The starting design, a 123-residue nanobody, had no dependable modeled position on its target, small ubiquitin-related modifier 2-like isoform X1 from the aphid Aphis gossypii (possibly one domain of it). All structures and binding outcomes here were predicted from modeled interfaces, not measured.

Target sequence: MVENRGDAYERIKLLVRDREHTSIKFKIRKNTLLKKLMNAYCVRTGMDMATTRFRYDGNMLNENDTPYTTNMGEGDVIEVFQAQIGG

Starting design: QVQLQESGGGLVQAGGSLRVSCAASGRTSSIAAMAWFRQAPGKEREFLAAMDWDGDTEYGDSVRGRFTISRDYAKNSVDLQLDGLRPEDTAVYYCAALTFTIDGYSAKFVDYWGQGTQVTVSS

Folding the sequences together gives this model.
Amino acid sequence: MVENRGDAYERIKLLVRDREHTSIKFKIRKNTLLKKLMNAYCVRTGMDMATTRFRYDGNMLNENDTPYTTNMGEGDVIEVFQAQIGG
Amino acid sequence: QVQLQESGGGLVQAGGSLRVSCAASGRTSSIAAMAWFRQAPGKEREFLAAMDWDGDTEYGDSVRGRFTISRDYAKNSVDLQLDGLRPEDTAVYYCAALTFTIDGYSAKFVDYWGQGTQVTVSS
């Protein structure tokens, strides 16, 4: 385990984009809960947090994930999707 | 867990200058950016300027070219130099701290607010 708190506190820039919305750039610490990023994106774009999903490197993101636990790096892209309604 | 204290407000004549400062204390390692907003009576809080810990700055449209944000490392503070002041700049000026940054700073994303300092510009 790396005990250097600098890695978890490192700030990185992430690009959050939906194919139909303007991309939004975030700069956050690697130990920041991604819930904060998700909420901010939804507030800025008007999207509904309950129906919006976020994906990184092919995997769906959870609210309690952080850039550190998901191994995100500088300039990485988070993809945004609307959840399917019904069957 | 972060406390913000503004100072430097006051009364100034139109065309004058003023410097407001914001000192942060507490768990300041969580802060990704500090910003200044203002609120005139009957209006919503307006973004003025921000600086992140990498030194990147952003300014609101209404203040471009007149206000300058800077960091005072000796005081662990973020200052806003207010030049070319006009009566319409009269407002309470608020320091803000954010634990993340996003393009186009919004008051809704502020994690910690200061109590504000009054700036009054007379004609």

Residues are numbered sequentially along each chain, not by an antibody scheme. Each step changed one binder residue in the best design so far.

The first step made W53Y in CDR2, where the tryptophan had no reliable contacts. With this change, the binder was predicted to bind worse. The smaller aromatic ring left the pose uncertain, so contacts could not explain the loss.

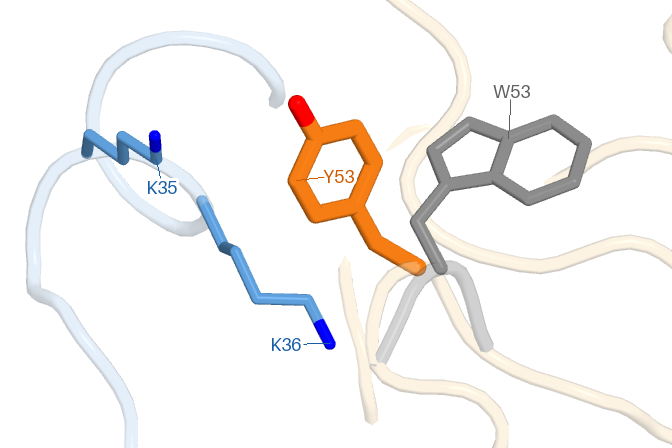
W53Y near target K35 and K36, with the old binder laid onto the new pose; in close-ups the old side chain is gray, the new one orange and target residues blue. Here and below, any dashes link polar atoms that lie close in one sampled model; the description keeps to bonds found in a majority of the models.

F109S replaced a CDR3 phenylalanine, also without known partners, with a small polar residue. Judged against the starting design, the variant's predicted hold was looser. Its position remained unresolved.

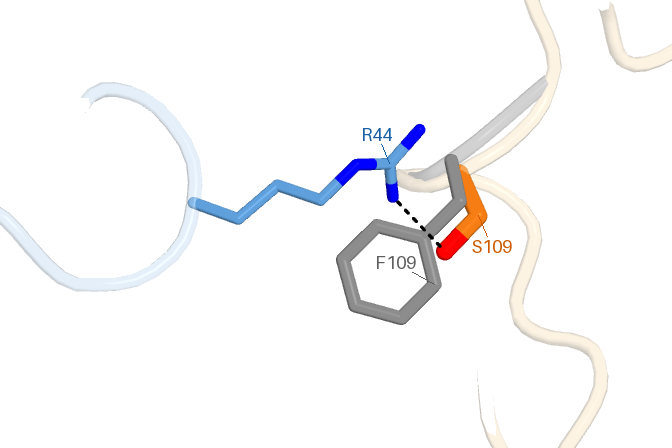
F109S near target R44, with the old binder laid onto the new pose.

F109Y kept that ring and added a hydroxyl. This change impaired predicted binding. Again, no trustworthy pose emerged to show why.

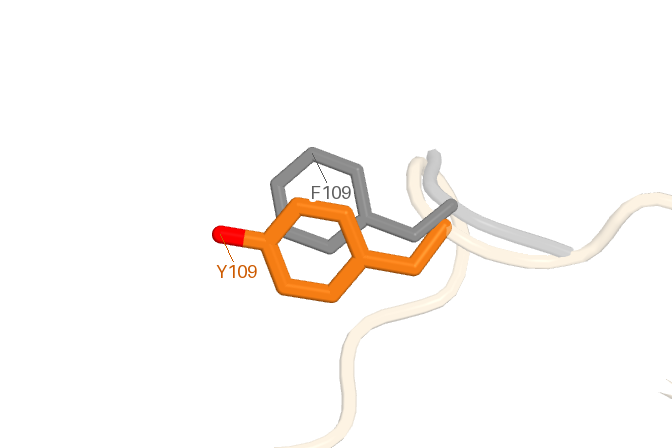
F109Y, with the old binder laid onto the new pose and no target residue close enough to draw.

D54R reversed the charge of a CDR2 aspartate with no established partner. In this binder, it reduced predicted binding. The pose stayed uncertain, though an added positive charge might suit a target rich in lysine and arginine poorly.

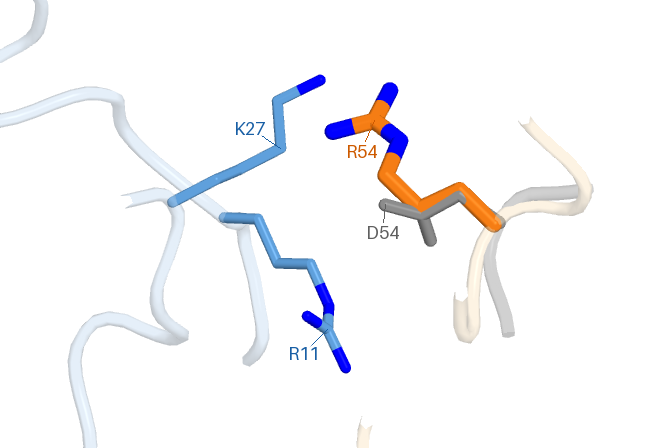
D54R near target R11 and K27, with the old binder laid onto the new pose.

W53S removed the CDR2 tryptophan's rings altogether. Where this change was made, predicted affinity slipped. No dependable pose formed, but both replacements hinted that the large side chain was useful.

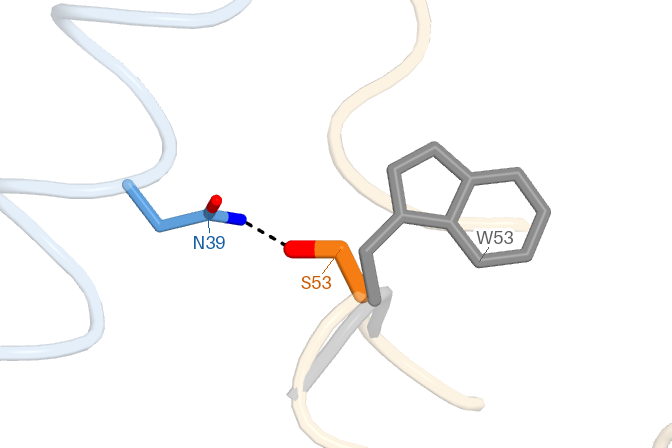
W53S near target N39, with the old binder laid onto the new pose.

S30K put a long, positive side chain in place of a CDR1 serine with no reliable contacts. Following this change, predicted binding was reduced. The variant had no settled position, and the starting design remained the best so far.

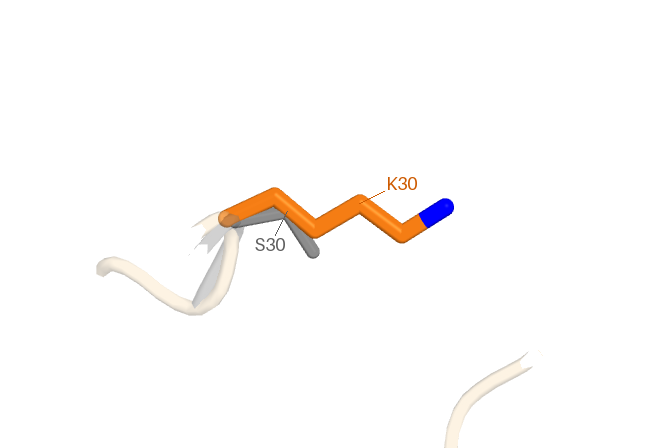
S30K, with the old binder laid onto the new pose and no target residue close enough to draw.

G104V added a branched side chain at a CDR3 glycine with no known contacts. With it, the binder was predicted to bind far better. A credible pose appeared, with V104 against R44 on the target's helix. Valine may have both covered the arginine's hydrocarbon stem and restrained a flexible loop. G104V was carried forward.

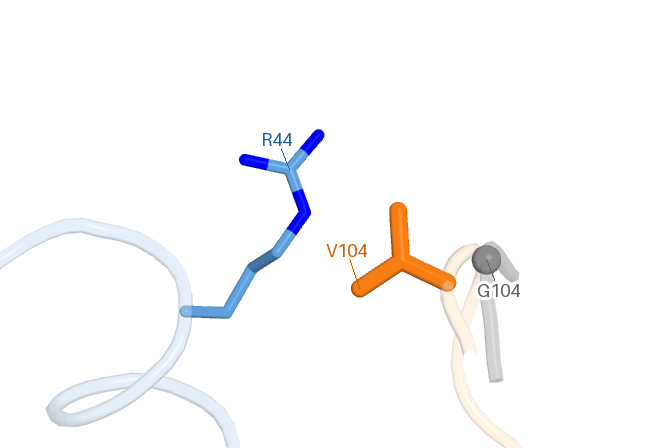
G104V beside target R44.

T99L replaced a CDR3 threonine that hydrogen-bonded to target K36. Against the best design so far, now the G104V variant, its predicted hold was much looser. Leucine cannot form that bond and made no lasting target contact. Its extra bulk may also have disturbed the loop.

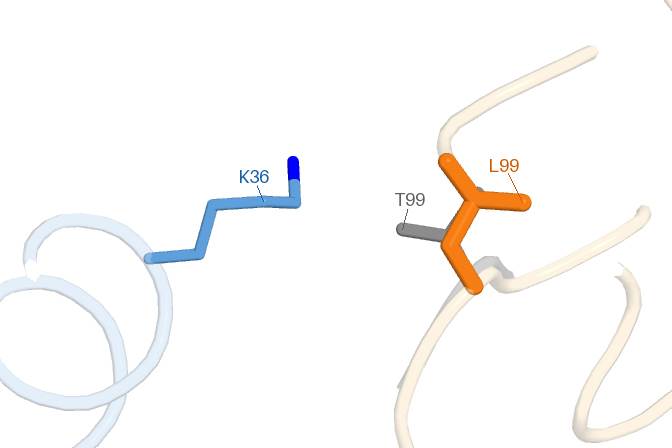
T99L beside target K36.

T99W exchanged the same threonine, with its bond to K36, for the largest side chain. This change severely impaired predicted binding. The pose became unreliable, suggesting, as leucine had, that this position accommodated large hydrophobic groups poorly.

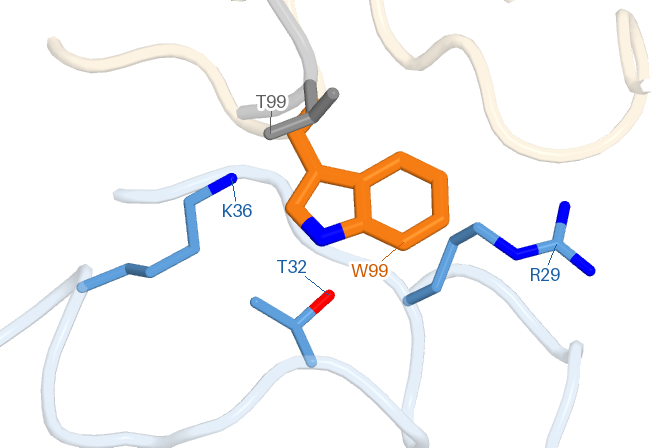
T99W with target R29, T32 and K36.

F100K altered a CDR3 phenylalanine that lay against target F26 and I28 on a strand and K36 and A40 on the helix. In this binder, it sharply reduced predicted binding. No reliable pose remained, probably because a positive charge was unwelcome in a largely hydrophobic groove beside K36.

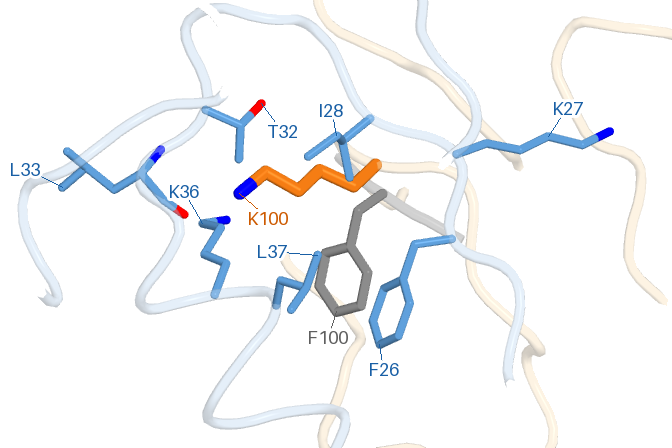
F100K among target F26, K27, I28, T32, L33, K36 and L37, with the variant laid onto the earlier design's pose.

D52Y replaced a CDR2 aspartate that formed a salt bridge with target K27. Where this change was made, predicted affinity fell steeply. The binder lost its defined position, plausibly because the bulky, neutral tyrosine could not pair with the lysine's charge.

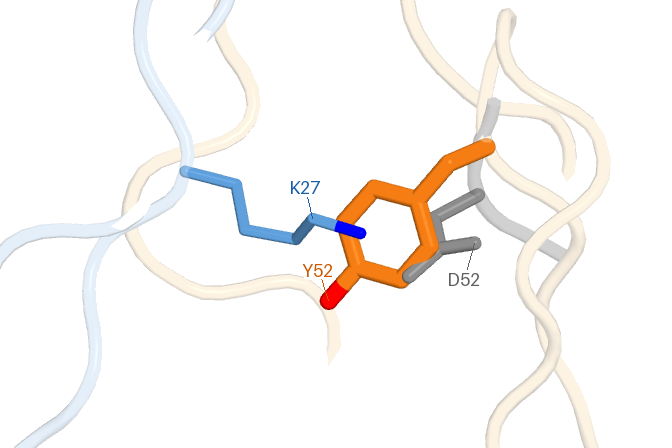
D52Y beside target K27.

I102V shortened a CDR3 isoleucine that rested on target I24, F26, A40 and R44. Following this change, predicted binding was greatly reduced. Valine kept only the contact with F26. Binder T101 gained packing and a hydrogen bond at target K27, while binder T99 lost its bond to K36. The shorter side chain apparently could not span strand and helix.

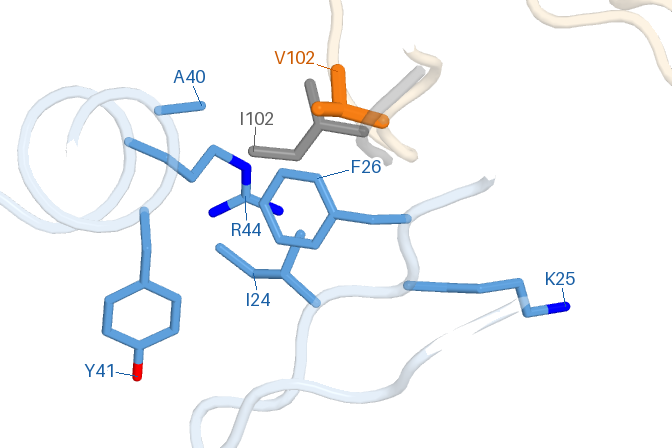
I102V among target I24, K25, F26, A40, Y41 and R44.

I102D placed a negative charge at the same isoleucine, between strand and helix. With it, the binder was predicted to bind far worse. D102 touched I24, F26 and R44 but not A40, and formed a salt bridge and a backbone hydrogen bond with R44. Binder T101 gained packing on K27, but binder D103 lost its own salt bridge to R44. The new charge pair thus seemed only to displace an existing one, while the site lost hydrophobic bulk, as it had with valine.

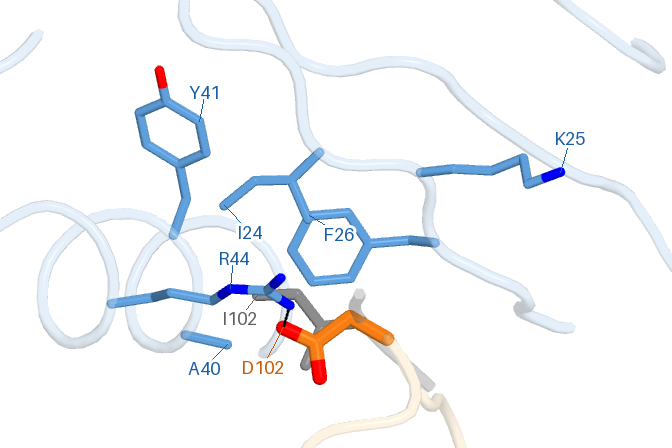
I102D among target I24, K25, F26, A40, Y41 and R44.

F100M put a flexible, nonpolar chain in place of the ring that touched target F26, I28, K36 and A40. Judged against the best design so far, the variant's predicted hold was firmer. Methionine kept F26, I28 and K36 and exchanged A40 for L37, perhaps fitting the groove more closely without the charge that lysine had brought. Binder T101 gained a hydrogen bond to the K27 backbone. Binder T99 lost its bond to K36, which suggested that this bond alone did not explain the earlier results at position 99. F100M was carried forward with G104V.

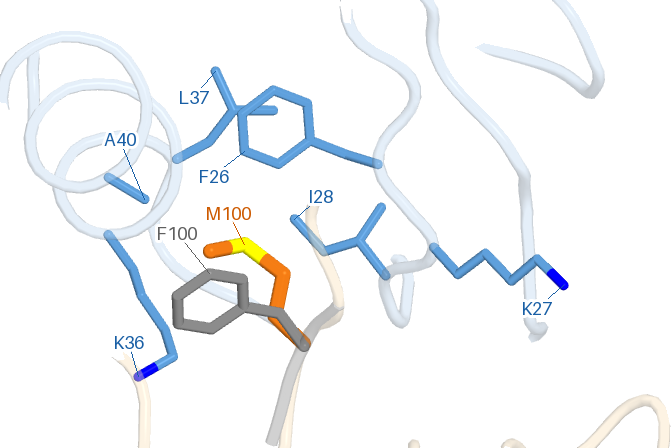
F100M among target F26, K27, I28, K36, L37 and A40.

D54L removed a CDR2 charge that formed salt bridges with target K13 and K27. The change greatly impaired predicted binding. Leucine found no stable partner, and packing was also lost between binder D52 and K27, W53 and I28, and D103 and I24. The aspartate probably anchored the loop to the basic strands, a role that neither leucine nor arginine could fill.

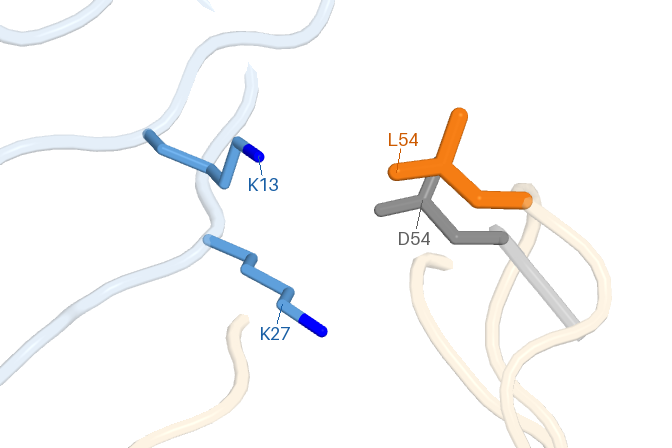
D54L beside target K13 and K27.

T101G removed the side chain of a CDR3 threonine that hydrogen-bonded to the backbone of target K27 through both its main chain and its hydroxyl. In this binder, it strongly reduced predicted binding. The main-chain bond survived, but the hydroxyl bond disappeared and binder I102 lost contact with R44. Glycine may also have left the loop too mobile.

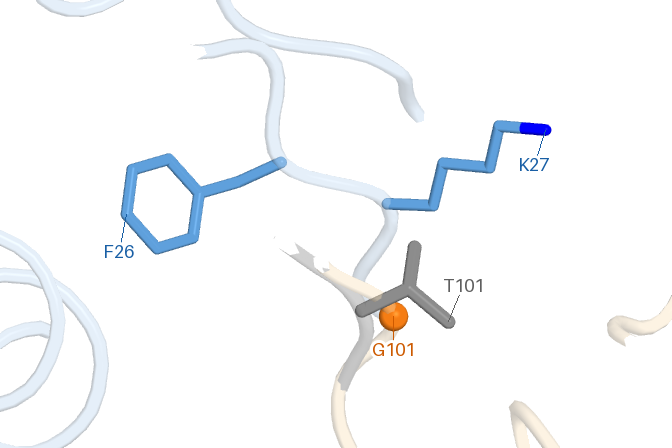
T101G beside target F26 and K27.

S29G trimmed a CDR1 serine whose backbone hydrogen-bonded to target R29. Where this change was made, predicted affinity was essentially preserved. Glycine kept the bond, presumably because it needed no side chain. The change was not carried forward.

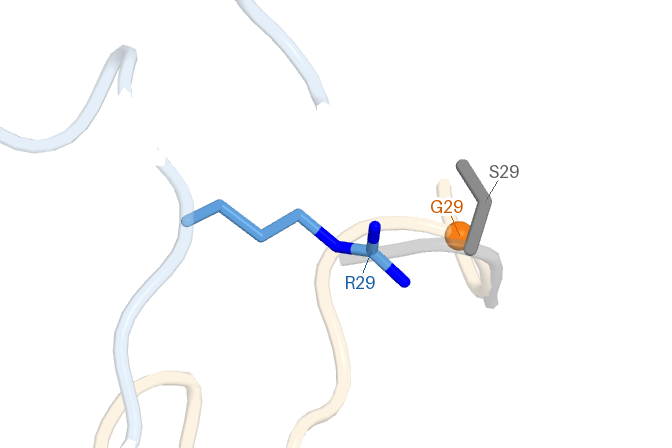
S29G beside target R29.

The best design overall carried G104V and F100M. It had a well-defined modeled interface and was predicted to bind far better than the starting design.

Final design: QVQLQESGGGLVQAGGSLRVSCAASGRTSSIAAMAWFRQAPGKEREFLAAMDWDGDTEYGDSVRGRFTISRDYAKNSVDLQLDGLRPEDTAVYYCAALTMTIDVYSAKFVDYWGQGTQVTVSS

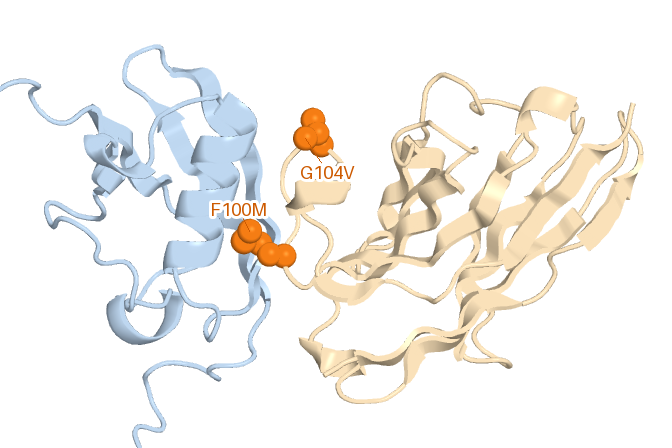
The final complex, with the target pale blue, the binder pale orange and the changed side chains, M100 and V104, as orange spheres.

The predictions favored a binder that filled the target's groove between strand and helix with nonpolar CDR3 side chains. Methionine was preferred at 100, against F26, I28, K36 and L37, isoleucine at 102, reaching from I24 and F26 to A40 and R44, and valine at 104, against R44. Threonine suited position 101, bonding to the K27 backbone. Binder W53 lay across R11, K27, I28 and R29, and F109 against A40, V43 and R44, although their replacements were tried only before a reliable pose existed.

Around this core, the models favored acidic residues facing the target's positive charges, notably D52 with K27 and D54 with K13 and K27. Binder D56, D103 and D111 paired with K27, R44 and K36, respectively, but were never varied. The predictions argued against charge in the groove, shortening I102, removing the T101 side chain, adding hydrophobic bulk at 99 and giving up the aspartates at 52 and 54.